Q: A glutamate on a helix of polyketide cyclase, from Actinomycetes, meets both backbone and side chains of a nanobody's CDR3. What else makes up the site?

The target is: MARRDLVTGATTEVTVTVDLPPERVWDLAVDVTRIGEWSPECVRAGWTSRAGAVPRAGDRFRARNRYPDGFVATVECVVTEAVRPAVFAWVVLDDARDAARPGSLWRYDLRAAGKGTVVTQTFTHGPGLTGLREGAESGLGPEVVAGRLAQLRRNMTVTLRAMAGAAGR

The starting nanobody is: QVQLQESGGGLVQAGGSLRLSCKASGISLSNLLMTWYRQAPGKERELVALILPFGLTVTVDSVKGRFTISRDNVQNTVYLEMNNLKPEDTAVYYCNAKRSSLGLDYWGQGTQVTVSS

This is the structural model for those sequences.
Amino acid sequence: MARRDLVTGATTEVTVTVDLPPERVWDLAVDVTRIGEWSPECVRAGWTSRAGAVPRAGDRFRARNRYPDGFVATVECVVTEAVRPAVFAWVVLDDARDAARPGSLWRYDLRAAGKGTVVTQTFTHGPGLTGLREGAESGLGPEVVAGRLAQLRRNMTVTLRAMAGAAGR
Amino acid sequence: QVQLQESGGGLVQAGGSLRLSCKASGISLSNLLMTWYRQAPGKERELVALILPFGLTVTVDSVKGRFTISRDNVQNTVYLEMNNLKPEDTAVYYCNAKRSSLGLDYWGQGTQVTVSS
Repeated sequence: MARRDLVTGATTEVTVTVDLPPERVWDLAVDVTRIGEWSPECVRAGWTSRAGAVPRAGDRFRARNRYPDGFVATVECVVTEAVRPAVFAWVVLDDARDAARPGSLWRYDLRAAGKGTVVTQTFTHGPGLTGLREGAESGLGPEVVAGRLAQLRRNMTVTLRAMAGAAGR
Repeated sequence: QVQLQESGGGLVQAGGSLRLSCKASGISLSNLLMTWYRQAPGKERELVALILPFGLTVTVDSVKGRFTISRDNVQNTVYLEMNNLKPEDTAVYYCNAKRSSLGLDYWGQGTQVTVSS
């Protein structure tokens, strides 16, 4: 390739321990209607596919994000894996709306640890066309990718700690 | 009828400051990659700073700590705050608004910045 793809596969993750059994933590994580209680970026989300009490692969939700500069975006998401109490994963679509070539991939992985749960949230950039890809192709690719991953890691840390705080009640 | 209009350029002594503005009409800047470029006489156009839709900003090393890019989505304007200006910052500064997935790529006409010793 004449130009290295620095964006596809770019990834970061955060891990915390939560003082609840995995089933309880999983139920918090999959309730997309509560994302706004945890996330500094996502202000609200809702299911669009008439999901039941337990989400399944193929279920869809819409999320509304607010960014530091006041920009508001709505994104479409498709659940790719939902295995209670261990995994909840989804993709965020780009403008092409092809779930096989998403803008990003997100997952929660939960593992029992004594009476509690070790929770890892992972972001991976997909092959889709995103603002991050656009910025990275500008000739400052490594700086753009590193900056966004740092921003995401901070937001994910806040999210997981908020969920952990809710667990202590 | 999309237009990007740069302003705020001028003549300033080394060590001084300027604030460039790029005001858009006919398109909202809120979901676009906004970039400031500059071009000195006899040189290729070079990237100076960018701001992504999610608020991430990046500047090139030569201006890091001296230049700050920002976006005001209500005013539909992107700024370049330039401090501690040096003669090597002398150039025409251009604003670019892009979203390639939607075929959007717009340029302003440029504003001259001249930094005297």

A: That glutamate is E134. The binder's CDR3 also reaches target D95 and L129, while CDR1 rests on target F71. CDR2 puts F54 against target Y67, L132 and R148, and aliphatic side chains along target L140 and V144. All structures and binding changes here come from computational prediction, not from laboratory measurement. Numbering is sequential along each chain, not by an antibody scheme, and each mutant builds on the best design so far, the template.

Q: Does T59I with S100K weaken the interaction between binder and target?

A: No, the predicted interaction is essentially unaffected, so the template stays. I59 only grazes target L140. K100 trades serine's side-chain hydrogen bond to target E134 for a salt bridge with E137, perhaps an even exchange, and keeps the backbone bond to E134.

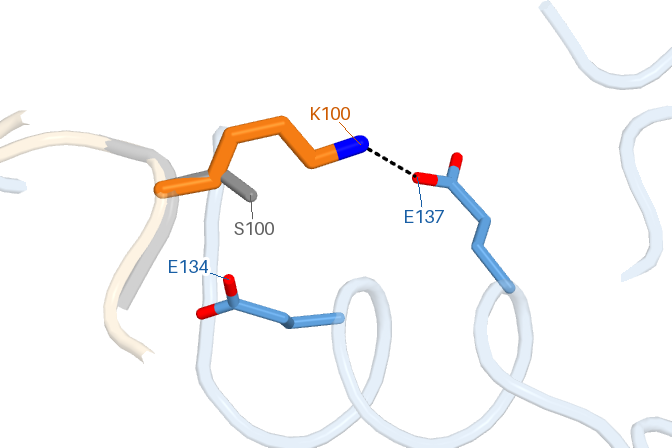
S100K beside target E134 and E137, with the old side chain gray, the new one orange and target residues blue. Only one of the repeated predictions is pictured each time, with dashes for its possible hydrogen bonds; only those that persist from model to model count as bonds in the text.

Q: Could I51K, F54V, L56Y and K98V weaken the interaction?

A: Yes, they are predicted to weaken it. V54 still meets target Y67 and R148 but loses L132 and the backbone bond to Q151. Y56 keeps target G147 while giving up V144 and R148. V98 now only brushes target E134, and K51 hardly reaches target D69. Thinner CDR2 packing is a plausible cause.

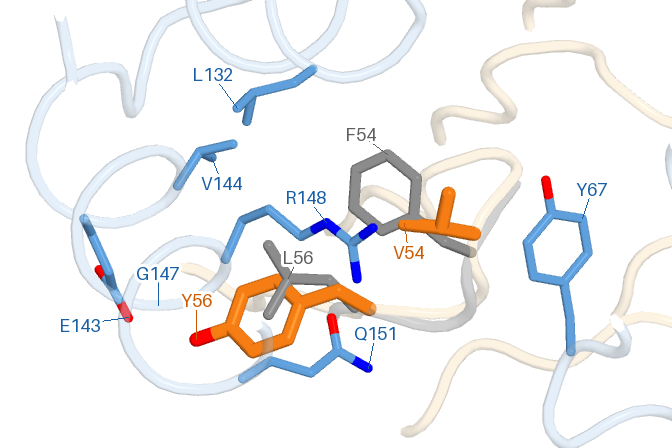
F54V and L56Y with target Y67, L132, V144, G147 and R148.

Q: Any binding penalty from F54L, G55R, S100Y and L102Y?

A: Yes, a large predicted penalty. L54 stays on target Y67 but exchanges L132 and R148 for F71. R55 settles on target P68 and D69, Y100 lies against target E134, and Y102 hydrogen-bonds to target D95. These additions may not repay the missing ring, or the packing lost at binder S30 and K98.

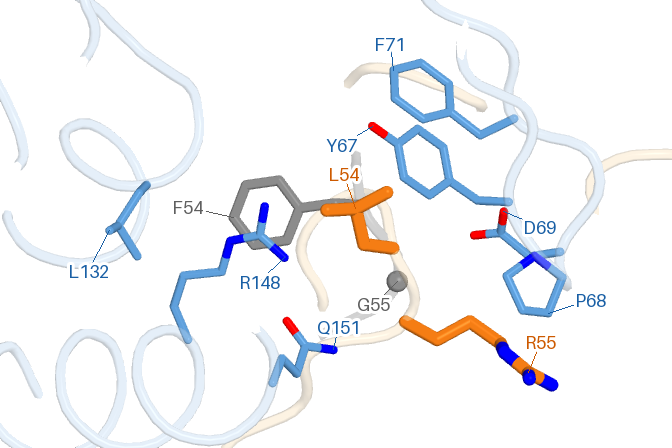
F54L and G55R with target Y67, P68, D69, F71, L132 and R148.

Q: Which better describes the G55A, V58L, K98R, L102R mutant: a stronger binder than the template, or a weaker one?

A: A stronger binder, by prediction, and it becomes the template. R98 adds a salt bridge to target E134, and R102 forms one with target D95, which leucine only skimmed. A55 gains packing on target P68 and D69, while L58 keeps valine's partners. Pairing arginines with acids probably helps, though no change is isolated.

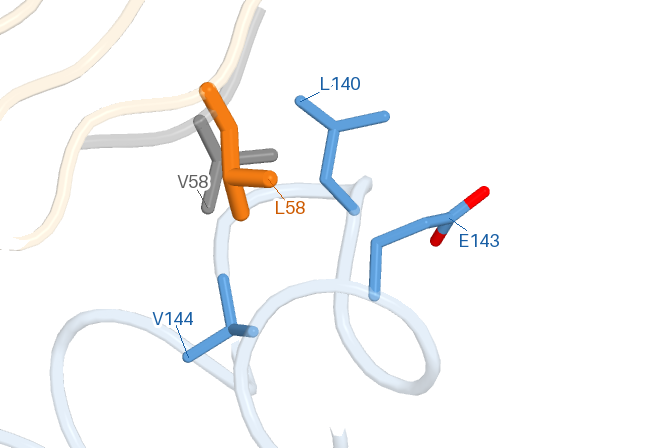
V58L with target L140, E143 and V144.

Q: Does the F54M, L56K, S101T, R102M mutant gain or lose affinity relative to the template?

A: It is predicted to lose a great deal. No reliable bound arrangement emerges, so its contacts are unknown. The changes remove the ring beside target Y67 and the salt bridge to target D95, and put a positive charge where leucine met target R148. Any of these could contribute.

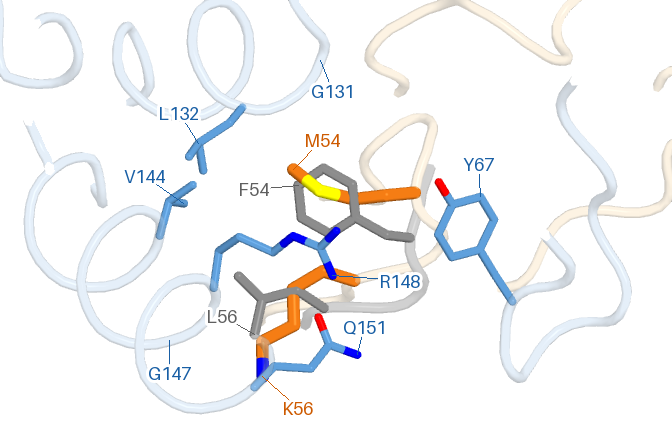
F54M and L56K with target Y67, L132, V144 and R148.

Q: Are L50V, F54I, R99K and S101A likely to make the binder stickier?

A: No, it is expected to be far less sticky. The shorter V50 loses target V144 and scarcely reaches L140, while I54 loses target G131 and L132. K99 drops the salt bridge to target D95, and A101 leaves target L129. Binder R71's bridge to target D69 also goes, so the damage may be widely shared.

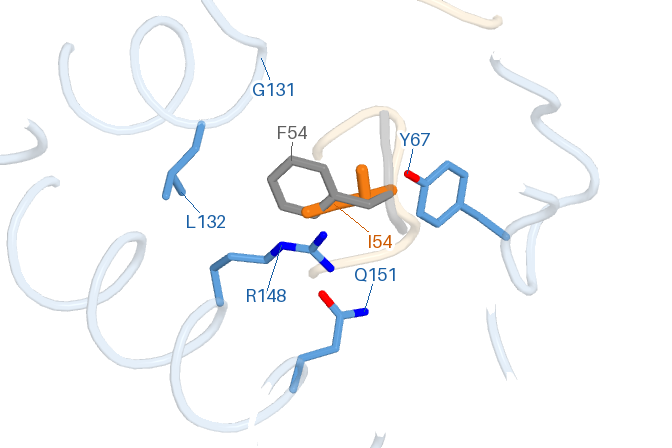
F54I with target Y67, G131, L132, R148 and Q151.

Q: Does L50T alone weaken the interaction?

A: Yes, it greatly weakens the modelled interaction. L50 lies against target L140 and V144, whereas threonine finds no lasting partner. Binder L52 also loses target V144, and binder V60 loses target L140. A short polar side chain apparently cannot hold this hydrophobic cluster together.

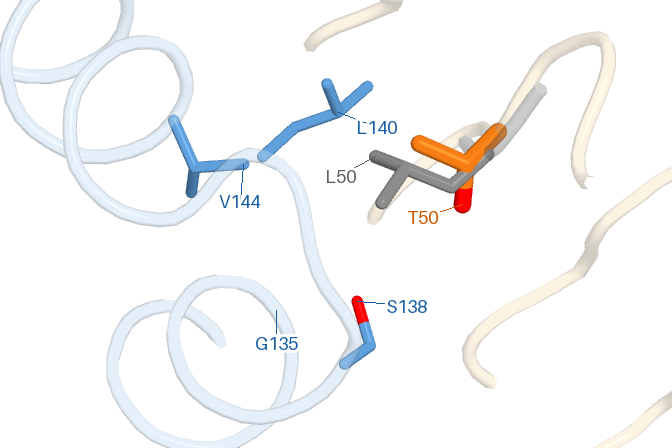
L50T with target G135, S138, L140 and V144.

Q: Could S30G and N31E weaken the interaction?

A: Unlikely; they are predicted to strengthen it, and both enter the template. E31 rests on target F71 as asparagine did, while G30 largely withdraws from that ring. Binder L50 loses target V144, and binder R99 loses its bridge to target D95. These contacts do not explain the gain.

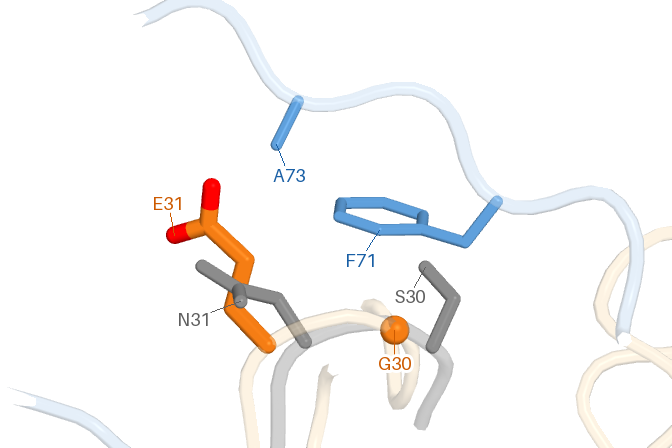
S30G and N31E with target F71 and A73.

Q: Any binding penalty from D105N?

A: None is predicted, and no bonus either, so the template keeps D105. Neither side chain engages the target consistently, which may be why removing the charge matters little.

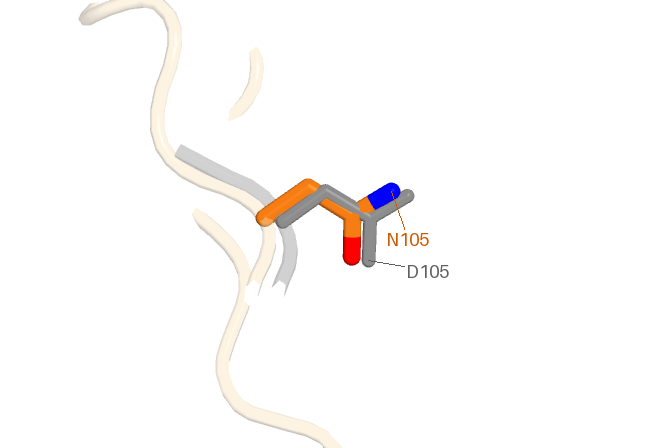
D105N, with no target residue near enough to draw.

Q: Is the L52R, A55V, R99I, S101R mutant a stronger binder than the template, or a weaker one?

A: A far weaker one, according to the prediction, which cannot place it reliably on the target. In the template, L52 sits among target L132, G135 and V144, and A55 against target P68 and D69. A long, charged arginine may suit the first of these patches poorly, but the other changes could also be responsible.

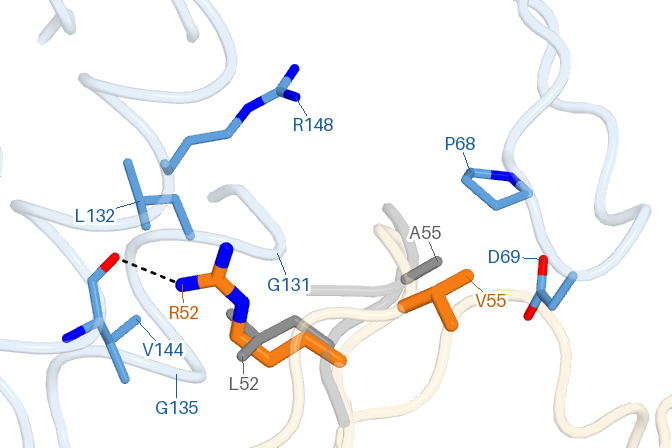
L52R and A55V with target P68, D69, L132, G135 and V144.

Q: Does the binder gain or lose affinity with E31G, L58V, S100R and R102A?

A: Neither; computed affinity is conserved, and the template stands. A102 gives up the salt bridge to target D95, and G31 only grazes target F71. Possibly in compensation, R100 bridges to target E137, binder S101 hydrogen-bonds to target D95, and V58 meets target L140 as well as E143 and V144.

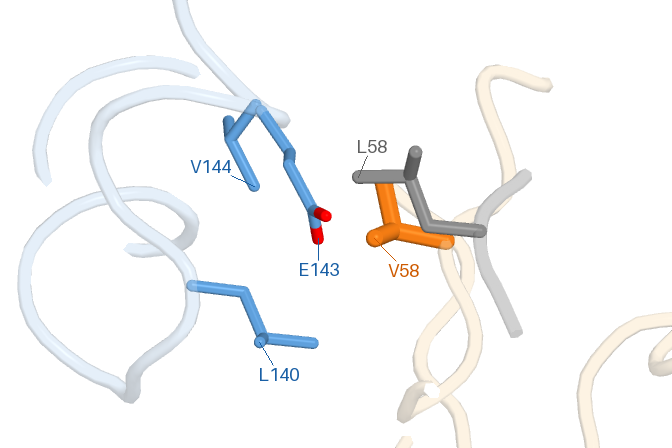
L58V with target L140, E143 and V144.

Q: Are G30T, L33G, F54L and L58F likely to make it stickier?

A: No, much less sticky in the prediction. G33 has no side chain to cover target E134 and G135, and L54 keeps target Y67 but loses L132 and R148. T30 gains packing on target F71 and F58 keeps leucine's partners, so the losses at binder positions 33 and 54 look the likelier causes.

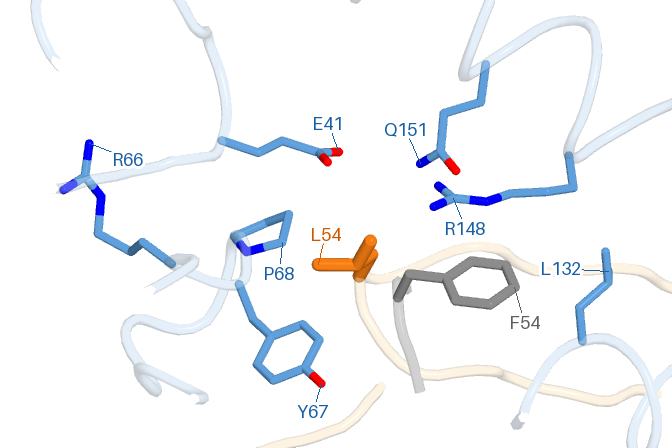
F54L with target Y67, L132, R148 and Q151.

Q: Do L33P, L56G, L58G and R98L weaken the interaction?

A: Yes, the predicted interaction weakens sharply. The glycines strip away most of their positions' packing along the target helix bearing E143, V144, G147 and R148. L98 cannot form the salt bridge to target E134, and P33 retains target E134 but not G135. Several parts of the interface seem to suffer together.

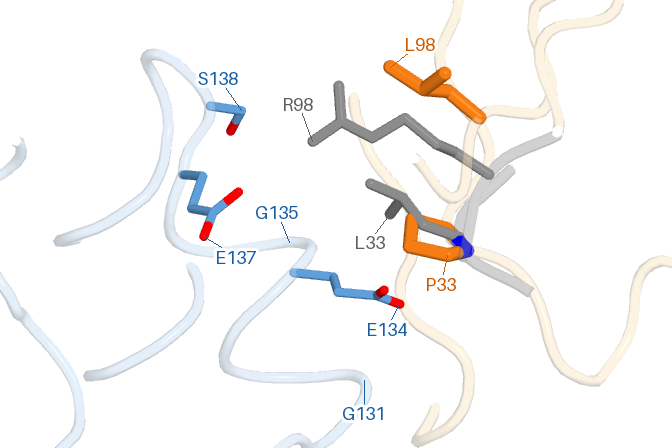
L33P and R98L with target G131, E134, G135, E137 and S138.

Q: Could G30V and L58H weaken it?

A: Yes, weaker binding is expected. V30 gains packing on target F71, and H58 meets target E143 and V144 as leucine did. However, binder L52 loses target L132 and G135, and binder L56 loses target V144. The more polar histidine may unsettle its hydrophobic neighbours, although G30V cannot be cleared.

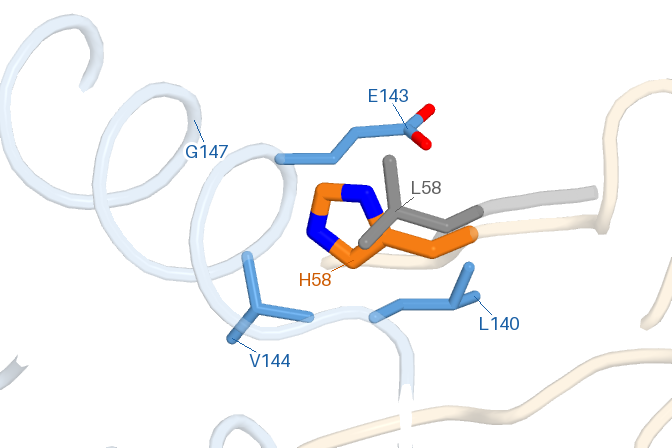
L58H with target L140, E143, V144 and G147.

Q: Any penalty from G30Y, F54D, L56R and S100G?

A: Yes, a heavy computed penalty. D54 makes a salt bridge with target R148 but loses L132, and R56 brings its own positive charge close to that same arginine. G100 keeps only the backbone bond to target E134, while Y30 leans on target F71. Charges appear to be poor substitutes for CDR2's nonpolar packing.

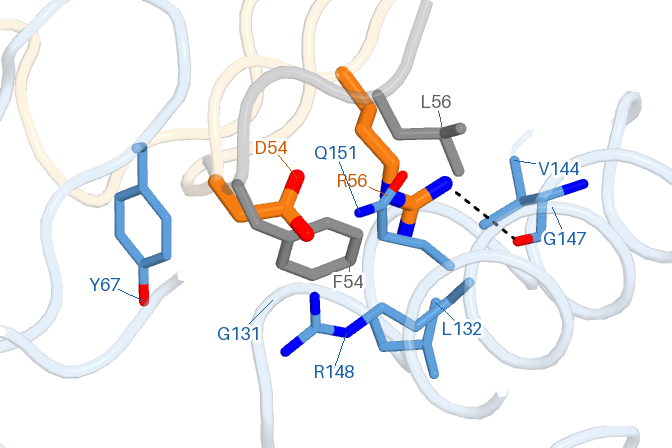
F54D and L56R with target Y67, L132, V144 and R148.

Q: Which describes the L52T mutant, a stronger binder or a weaker one?

A: A stronger binder, as modelled, and it becomes the template. T52 keeps target V144 but releases L132 and G135. Binder L50 regains target V144, while binder L56 loses target R148. The smaller residue may let L50 settle more closely, though that is an inference.

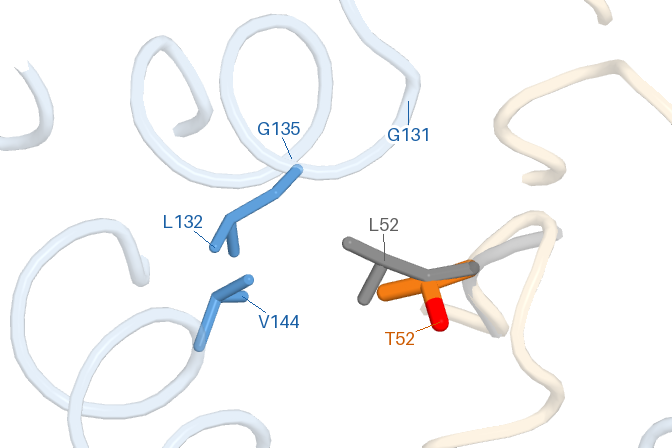
L52T with target G131, L132, G135 and V144.

Q: Is affinity gained or lost with E31N and S100R?

A: Neither; predicted affinity holds level, and the template is unchanged. N31 rests on target F71 as glutamate did. R100 keeps the backbone bond to target E134 but loses the side-chain one. Binder R98 adds hydrogen bonds to the target backbone at E134 and E137, perhaps offsetting losses such as binder F54's bond to target Q151.

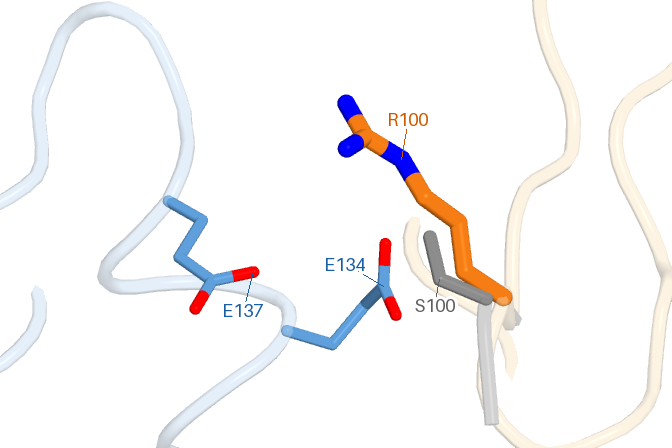
S100R with target E134 and E137.

Q: Which design comes out best overall?

A: The one carrying S30G, N31E, L52T, G55A, V58L, K98R and L102R. It is predicted to bind far better than the starting nanobody, with a confidently modelled interface.

Its sequence is: QVQLQESGGGLVQAGGSLRLSCKASGISLGELLMTWYRQAPGKERELVALITPFALTLTVDSVKGRFTISRDNVQNTVYLEMNNLKPEDTAVYYCNARRSSRGLDYWGQGTQVTVSS

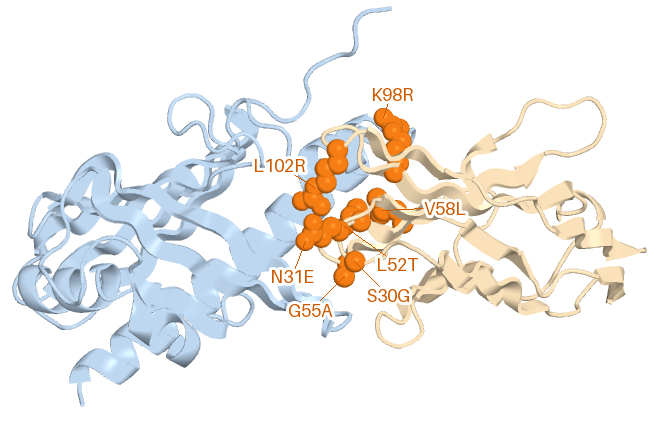
The final complex, with the target pale blue, the binder pale orange and side chains that differ from the start as orange spheres.

Q: What does this target want from a binder?

A: The predictions favor a largely hydrophobic CDR2 against target L140, V144 and their neighbours. The clearest evidence comes from single changes: threonine is far worse than leucine at binder position 50, yet better at 52. They also favor keeping F54 against target Y67, L132 and R148, L56 along the helix, and L33 over target E134 and G135. Every mutant replacing one of those fares worse, though always alongside other changes. Leucine or valine suits binder position 58, and alanine fits at 55.

Around that core, the predictions favor binder R98, R102 and R71 facing target E134, D95 and D69, respectively, although R102 can go when other changes accompany it. Binder position 100 accepts serine, lysine or arginine, with its backbone bond to target E134 intact, and positions 31, 59 and 105 show some latitude. What they disfavor are designs that shrink the main hydrophobic side chains or put charges at binder positions 52, 54 and 56, even when a new salt bridge results.